Fitting a minibinder to a four-helix bundle protein

The binder covered a largely hydrophobic surface on two helices of a four-helix bundle protein from Bacteroidota. Aliphatic and aromatic side chains made up most of this patch, with a few polar and charged groups alongside. Every structure and outcome here was computed, and none was measured.

Target sequence: MRICNLQYLPLHDGTRTTGRLKKYAYRIVKLTDALPNSMVSKIIKGQIIRAGFSAAANYRSACKGYTKKAFASKLAIAFEEIDESVFWLEVIVDIKLVSFTRVELLIREGEELTKILAQSLITANKAAPLRKG

Starting binder, a helical design of 78 residues: EDEDEEEKEEALENFLVAAIQSGAVSRRQIVKVLIEFQNSGGDDIEDLLEYFADFAFDPSDSEDVRRLRRRLRELLRR

Modelled complex:
């Protein structure tokens, strides 16, 4: 039995969150189709796609762990990656590659996923002694 | 060559990951550089590398960030 399905179900549904992260990554790919053909867009596209799929993959890996320490370790990586993906969505708006209305719903989903992962990480750290997380 | 461009792109990407994750450079500073490059009309990886290779250097920057920036400068000489 995977730790995220047993120990953290009252805080969030690990299976549901895994699906949301995967769907979020696919929505990032679709958004990048709207970016202009420029060197800046090419660099950002690579960064945001990597971050989105890394968040999904690391969260899935966290859910396969059998210890709170293994869970917290992978979850911390997933949290960093989801946060980075939101950063790049904000950059896309800040430098006017696409309009805010085009990315608004995706930014909101990313922010919500960031909050979910942050809360899970806080809970995991309280349950297991970690030096720095 | 395409391989040379890909190497330069990868080096820039590695630098950006290190700079953001270490906190050595603020995200606002990175955005400012990207805006300036975009407004300059540049669309060449070499020009973009020059912006980041000449990025203001902080003595408190990690060795990883400094090493990756030196890599950018090395690639510009080729």
């Amino acid at each position: 039995m995977r730790i995220c399905n047993l120990q953290y179900l009252p805080l969030h549904d690990g299976t549901r969150t895994t699906g949301r992260l995967k769907k979020y990554a696919y929505r990032i790919v679709k958004l990048t189709d709207a970016l202009p053909n420029s060197m800046v867009s090419k660099i950002i596209k690579g960064q945001i796609i990597r971050a989105g799929f890394s968040a999904a993959a690391n969260y899935r890996s966290a859910c396969k762990g059998y210890t709170k320490k293994a869970f917290a370790s992978k979850l911390a990586i997933a949290f960093e990656e989801i946060d980075e993906s939101v950063f790049w969505l904000e950059v896309i708006v800040d430098i006017k590659l696409v309009s805010f209305t085009r990315v608004e719903l995706l930014i909101r989903e990313g922010e919500e996923l960031t909050k979910i992962l942050a809360q899970s990480l806080i809970t995991a750290n309280k349950a297991a002694p970690l030096r720095k997380g | 060559e395409d391989e040379d461009e890909e190497e330069k792109e990868e080096a820039l990407e590695n630098f950006l990951v290190a700079a953001i994750q270490s906190g050595a450079v603020s995200r606002r500073q990175i955005v400012k550089v990207l805006i300036e490059f975009q407004n300059s009309g540049g669309d060449d990886i070499e020009d973009l590398l020059e912006y980041f290779a000449d990025f203001a250097f902080d003595p408190s920057d990690s060795e990883d960030v400094r090493r990756l920036r030196r890599r950018l400068r090395e690639l510009l000489r080729r």

At the start, binder helix 1 lay against target Lys42, Ile43, Gln47 and Trp88. Helix 2 ran past target Phe87, Val91, Val40 and Ile95, and helix 3 touched target Met39. Each trial made one or more swaps in the parent, meaning the best binder so far, and was compared with it.

1. Leu16Ile, Arg27His, Val31Ala and Asp44Thr came together. Leu16 had grazed target Ile43 and Gln47, Arg27 had paired with target Asp83 and leaned on Phe87, Val31 had touched target Val91, and Asp44 had brushed target Met39. The predicted verdict for binding was improvement, and all four were kept. The binder shifted, setting His27 against target Glu84, Phe87 and Trp88, Ala31 against the same two rings, and Ile16 on target Ile43, while Thr44 had no lasting contact. Smaller side chains may have let helix 2 settle closer, but no single swap could be credited.

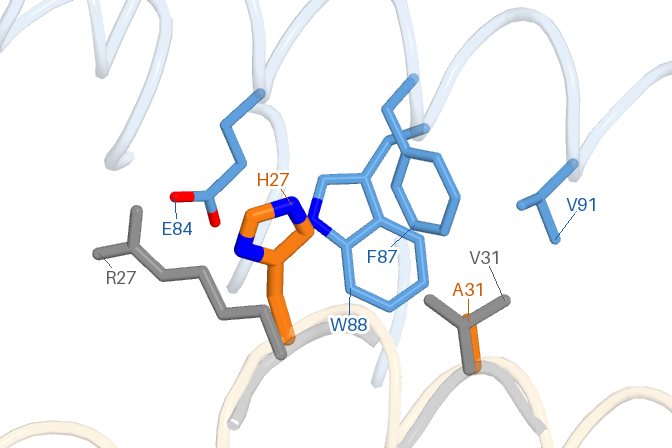
Arg27His and Val31Ala near target Glu84, Phe87, Trp88 and Val91, with the old binder laid onto the new pose, old side chains gray, new ones orange and target residues blue. Only one of the repeated predictions is pictured each time, with dashes for its possible hydrogen bonds; the text goes by what most predictions agree on, which may be fewer bonds.

2. Glu13Pro replaced a helix 1 glutamate that lay against target Met39 and formed a salt bridge with Lys42. For this variant, predicted affinity declined. Pro13 kept only the contact with target Met39. Proline has neither a charge nor a backbone amide hydrogen, so both the lost bridge and a disturbed helix may have contributed.

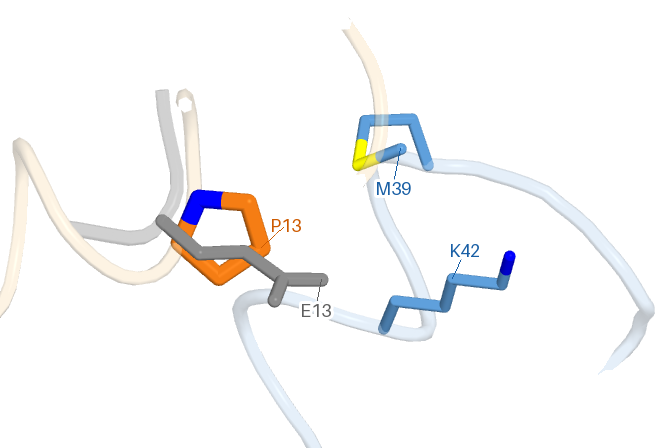
Glu13Pro beside target Met39 and Lys42.

3. Ile30Leu changed a helix 2 residue that only skimmed target Ile43 and Trp88. The swap strengthened modelled binding and was carried forward. Leu30 rested against target Ile43, Gln47 and Trp88, although binder Leu12 lost touch with Ile43. Moving the branch one carbon outward probably helped the side chain fit between the two target helices.

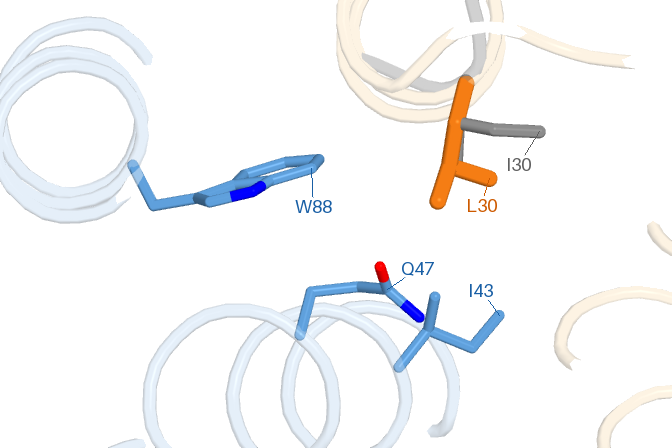
Ile30Leu among target Ile43, Gln47 and Trp88.

4. His27Leu removed the imidazole lying against target Glu84, Phe87 and Trp88. With leucine there, binding was predicted to suffer. Leu27 had the same neighbours, but binder Arg28 came off target Phe87, and binder Phe37 off target Val40. The cost may therefore have arisen elsewhere along the interface.

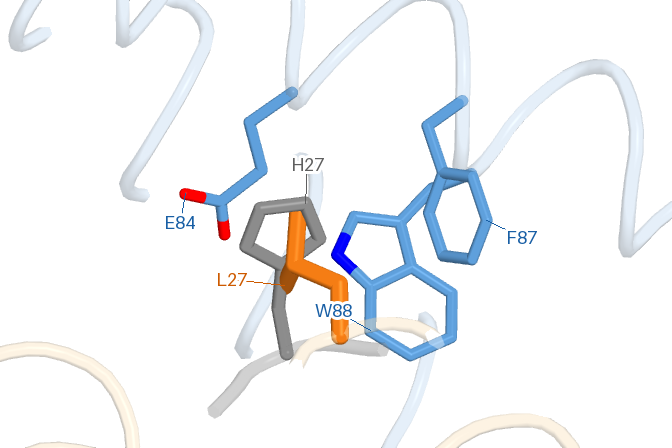
His27Leu with target Glu84, Phe87 and Trp88.

5. Ile20Thr, His27Arg, Arg28Leu and Leu34Tyr were combined. Ile20 had brushed target Gln47, His27 and Arg28 had shared target Phe87, and Leu34 had nestled among target Val40, Ile43, Ile44 and Trp88. Computed affinity fell sharply, and the binder could not be placed reliably. Tyrosine may have been too bulky and polar for the leucine's pocket, though the other swaps could also have mattered.

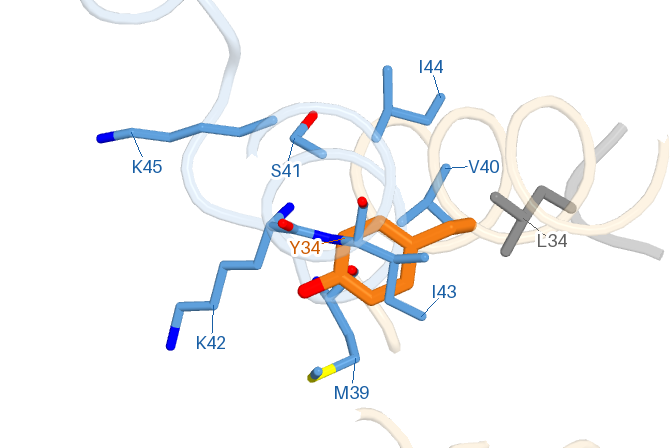
Leu34Tyr near target Val40, Ile43 and Ile44, with the variant laid onto the parent's pose.

6. Glu13Leu replaced a glutamate that, in this parent, touched only target Met39. The swap strengthened predicted binding and joined the parent. Leu13 covered both Met39 and Ile43 of the target. Leucine likely suited these nonpolar neighbours better than a carboxylate did and, unlike proline, also favored the helix.

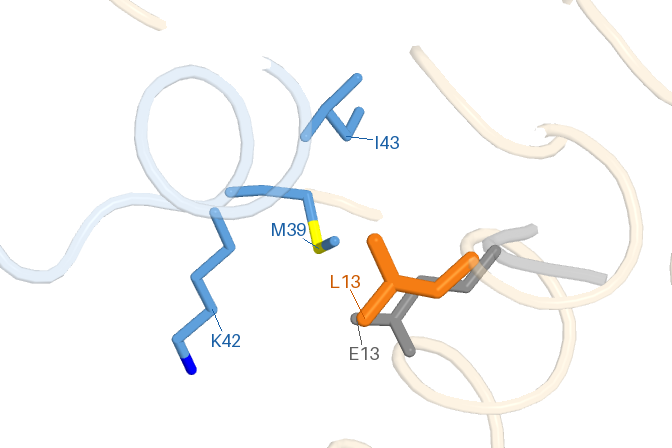
Glu13Leu beside target Met39, Lys42 and Ile43.

7. Ile16Met altered a helix 1 residue resting on target Ile43. The computed verdict was a large impairment of binding. Met16 still touched that residue, so the contacts did not explain the drop. One possibility was that compact isoleucine fitted where a longer, more flexible chain was costly to hold in place.

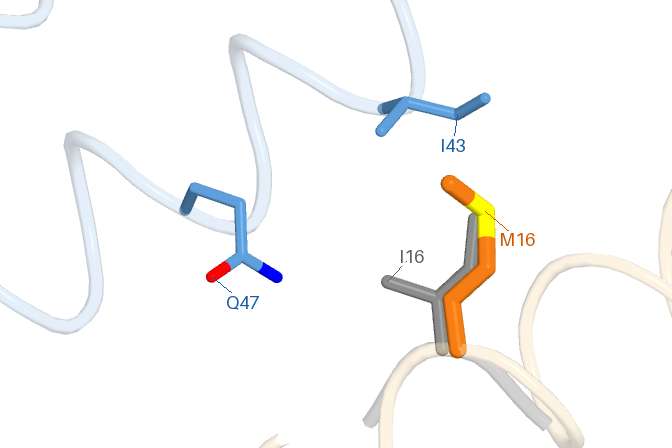
Ile16Met next to target Ile43 and Gln47.

8. Arg28Trp exchanged a helix 2 arginine that leaned on target Phe87. The variant's expected affinity declined. Trp28 met the same ring and found no additional partner. The cause was unclear, but placing one aromatic group beside another did not guarantee a gain.

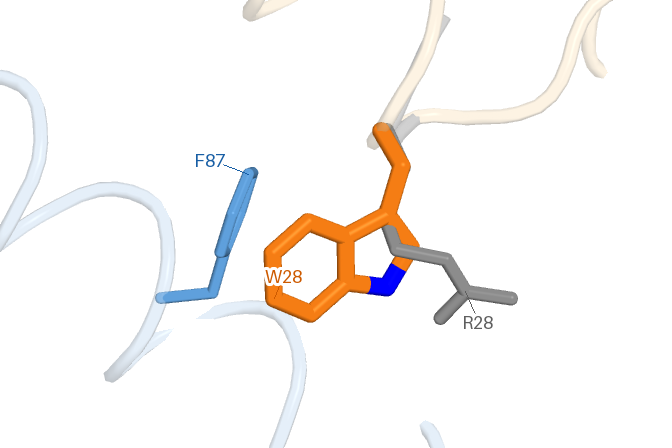
Arg28Trp beside target Phe87.

9. Gln38His changed a helix 2 residue touching target Ile95 and Leu97. It left predicted binding about as it was, and the parent kept glutamine. His38 contacted target Val40 and Ile95 and hydrogen-bonded to the Ile95 backbone, but gave up Leu97. The gains and the loss may have cancelled.

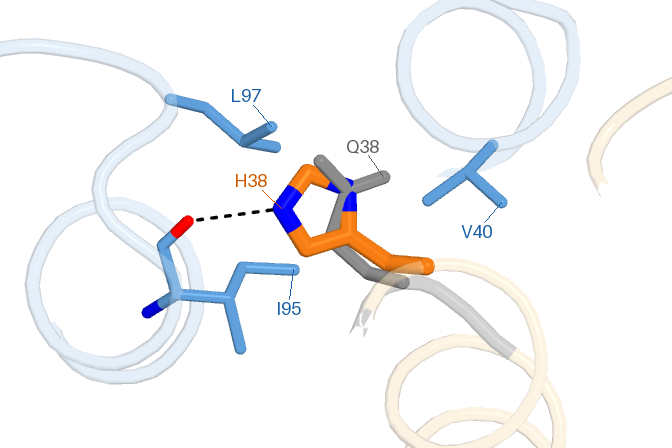
Gln38His with target Val40, Ile95 and Leu97.

10. Glu9Leu, Leu12Asp, Ile35Thr and Leu48Ile went in together. Glu9, Leu12 and Leu48 had surrounded target Met39, with Glu9 also bridging to target Lys42, and Ile35 had covered target Val91 and Ile95. The prediction was severely impaired binding, with no dependable arrangement of the complex. Polar groups at two hydrophobic contacts, plus removal of the bridging charge, offered a plausible joint explanation.

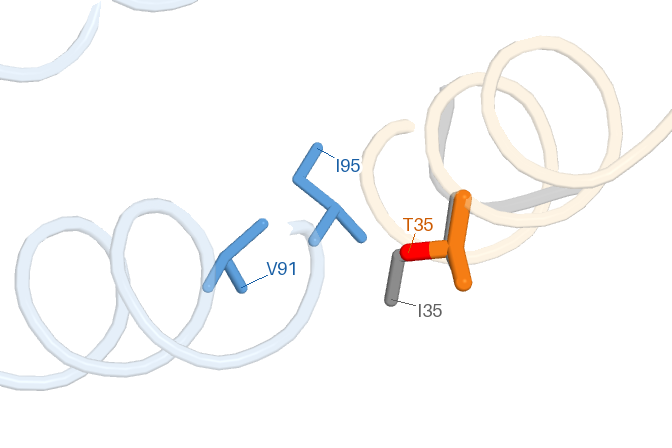
Ile35Thr near target Val91 and Ile95.

11. His27Val replaced the histidine contacting target Glu84, Phe87 and Trp88. Modelled affinity held roughly steady, and histidine stayed. Val27 reached the same residues, suggesting that the imidazole was not essential. Unlike leucine, valine cost no contacts elsewhere, which may explain why these two aliphatic residues fared differently.

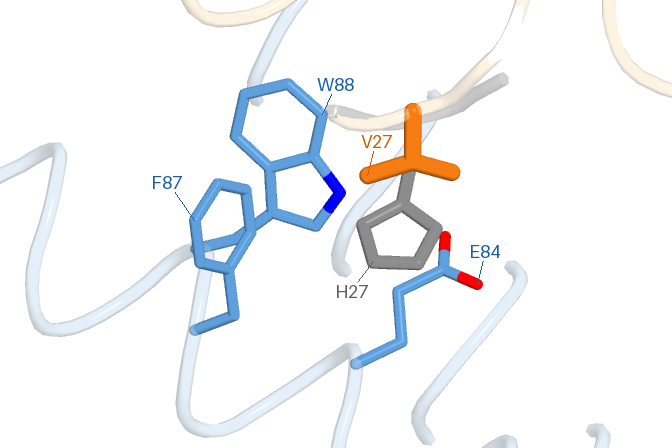
His27Val against target Glu84, Phe87 and Trp88.

12. Glu9Gln, Leu12Val, Ala31Phe and Ile45Leu were tried as a set. Glu9, Leu12 and Ile45 had touched target Met39, Glu9 had paired with target Lys42, and Ala31 had faced target Phe87 and Trp88. The swaps greatly weakened predicted binding, and no convincing pose emerged. A phenyl ring probably overfilled the space occupied by alanine's methyl group, although that swap was not tested alone.

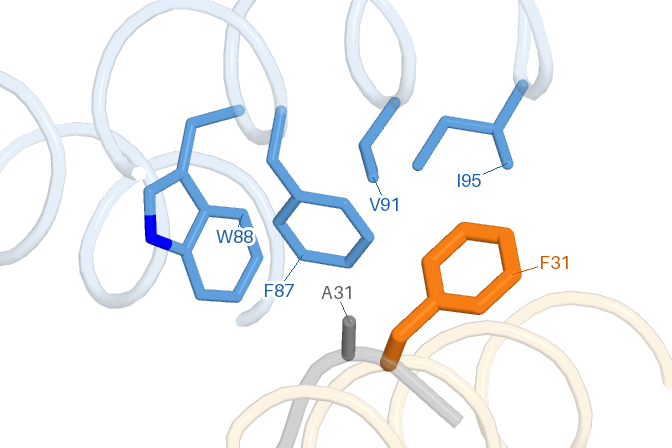
Ala31Phe among target Phe87, Trp88, Val91 and Ile95.

13. Glu9Val, Leu13Phe, Ile16Val and Ala31Arg came next. Between them, the old helix 1 residues had covered target Met39, Lys42 and Ile43, while Ala31 had sat against target Phe87 and Trp88. With these swaps, binding was expected to be far poorer, and the binder's position became uncertain. Crowding by arginine and a poorer fit along helix 1 were both possible causes.

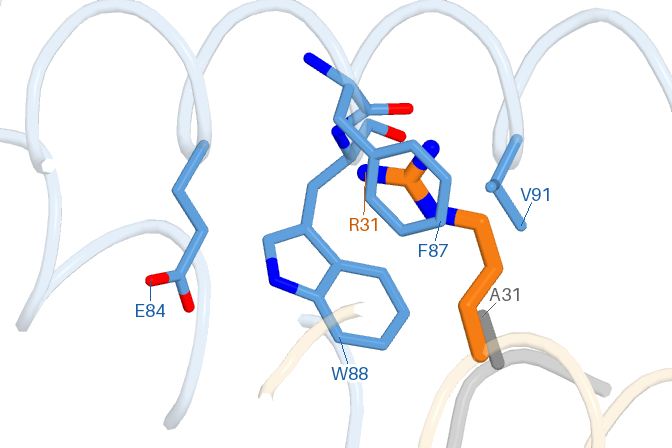
Ala31Arg near target Glu84, Phe87, Trp88 and Val91, with the variant laid onto the parent's pose.

14. Glu9Asp, Leu12Phe, Leu30Ile and Ile35Pro were introduced at once. Glu9 and Leu12 had shared target Met39, Leu30 had met target Ile43, Gln47 and Trp88, and Ile35 had lain on target Val91 and Ile95. Predicted affinity dropped steeply, leaving no trustworthy contacts to inspect. Proline likely disrupted helix 2, and Leu30Ile reversed an earlier gain, but their shares could not be separated from the rest.

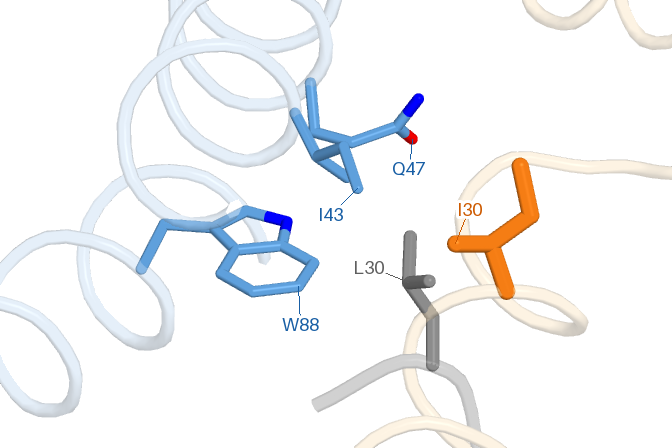
Leu30Ile near target Ile43, Gln47 and Trp88, with the variant laid onto the parent's pose.

15. Leu13Val, Ile16Val, Leu30Ile and Ala31Met were grouped. Leu13, Ile16 and Leu30 had converged on target Ile43, and Ala31 had adjoined target Phe87 and Trp88. This combination weakened computed binding drastically and gave no reliable pose. Every replacement was hydrophobic, so shape was the likelier problem, perhaps through shorter reach on helix 1 and extra bulk at binder position 31.

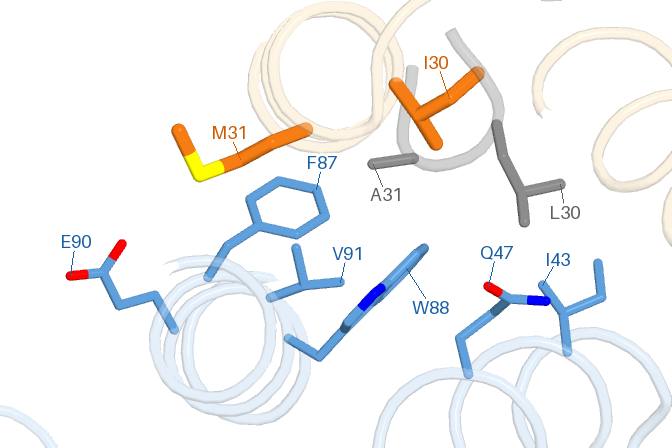
Ala31Met and Leu30Ile with target Ile43, Gln47, Phe87 and Trp88.

16. Leu34Ala trimmed the helix 2 side chain seated among target Val40, Ile43, Ile44 and Trp88. The predicted verdict was a major loss of binding, and the binder no longer had a well-defined placement. Since this swap came alone, it pointed to Leu34 as an anchor, probably filling a hollow that alanine left empty.

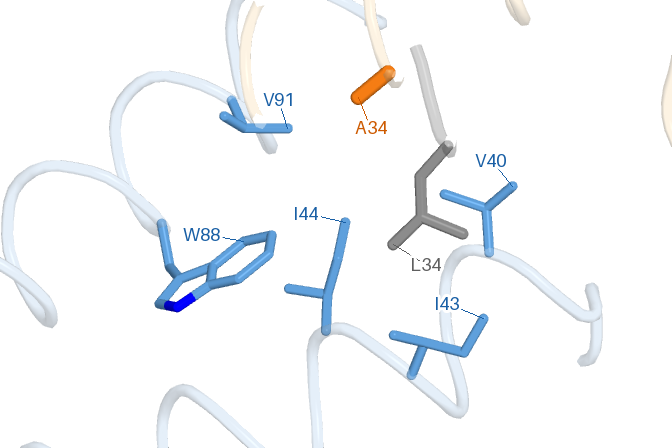
Leu34Ala among target Val40, Ile43, Ile44, Trp88 and Val91.

17. His27Tyr, Arg28Thr, Ile35Met and Phe52Leu were made together. His27 had touched target Glu84, Phe87 and Trp88, Arg28 target Phe87, and Ile35 target Val91 and Ile95, while Phe52 had no persistent target partner. The variant's modelled affinity declined. Tyr27 missed target Trp88, whereas Thr28 and Met35 kept their predecessors' partners and Leu52 gained none. The missing tryptophan contact may have mattered, as might altered packing within the binder.

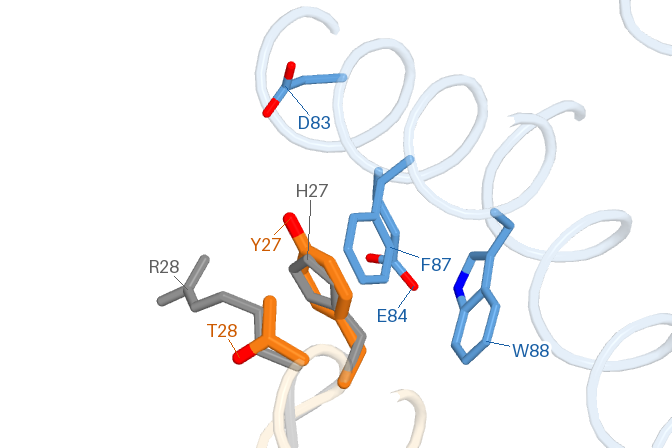
His27Tyr and Arg28Thr beside target Asp83, Glu84, Phe87 and Trp88.

18. Leu34Met put an unbranched chain in place of the leucine contacting target Val40, Ile43, Ile44 and Trp88. It weakened predicted binding. Met34 retained all but target Trp88, and binder Ile35 lost target Val91, although binder Asp43 picked up target Val40. Methionine apparently filled the hollow better than alanine but spanned the two target helices less well than leucine.

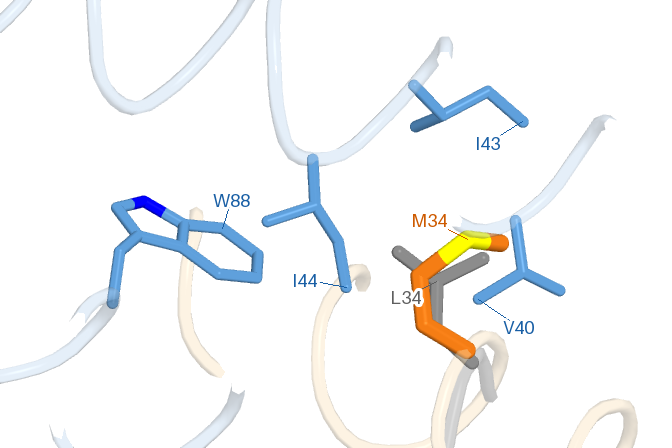
Leu34Met among target Val40, Ile43, Ile44 and Trp88.

The best design was the one from trial 6, carrying Glu13Leu, Leu16Ile, Arg27His, Ile30Leu, Val31Ala and Asp44Thr. It was predicted to bind far better than the starting design, with a confidently modelled interface.

Final sequence: EDEDEEEKEEALLNFIVAAIQSGAVSHRQLAKVLIEFQNSGGDTIEDLLEYFADFAFDPSDSEDVRRLRRRLRELLRR

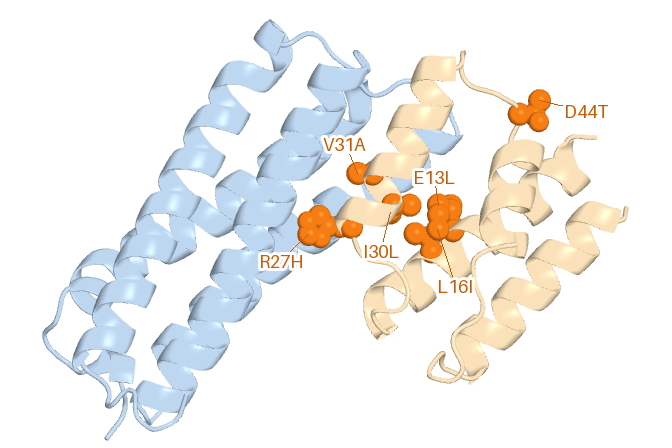
The whole final complex, with the target pale blue, the binder pale orange and side chains that differ from the start as orange spheres.

The predictions favored a closely fitted hydrophobic face centred on target Ile43 and Trp88. On binder helix 2, that meant leucines at 30 and 34 to span both target helices. A small residue at 31 and a nonpolar one at 35 also appeared suitable, though that evidence came only from combined swaps. Beside target Phe87, binder position 27 accepted histidine or valine better than leucine, and 28 preferred arginine to tryptophan. Position 38 took glutamine or histidine about equally.

On binder helix 1, the predictions favored leucine at 13 and isoleucine at 16 over target Ile43. Binder Glu9, Leu12, Ile45 and Leu48 gathered around target Met39, with Glu9 also pairing with target Lys42, but none was tested alone. The clearest things to avoid were proline at binder position 13, methionine at 16, and alanine or methionine at 34. Less certainly, the predictions also disfavored bulk at 31 and polar groups at the hydrophobic contacts.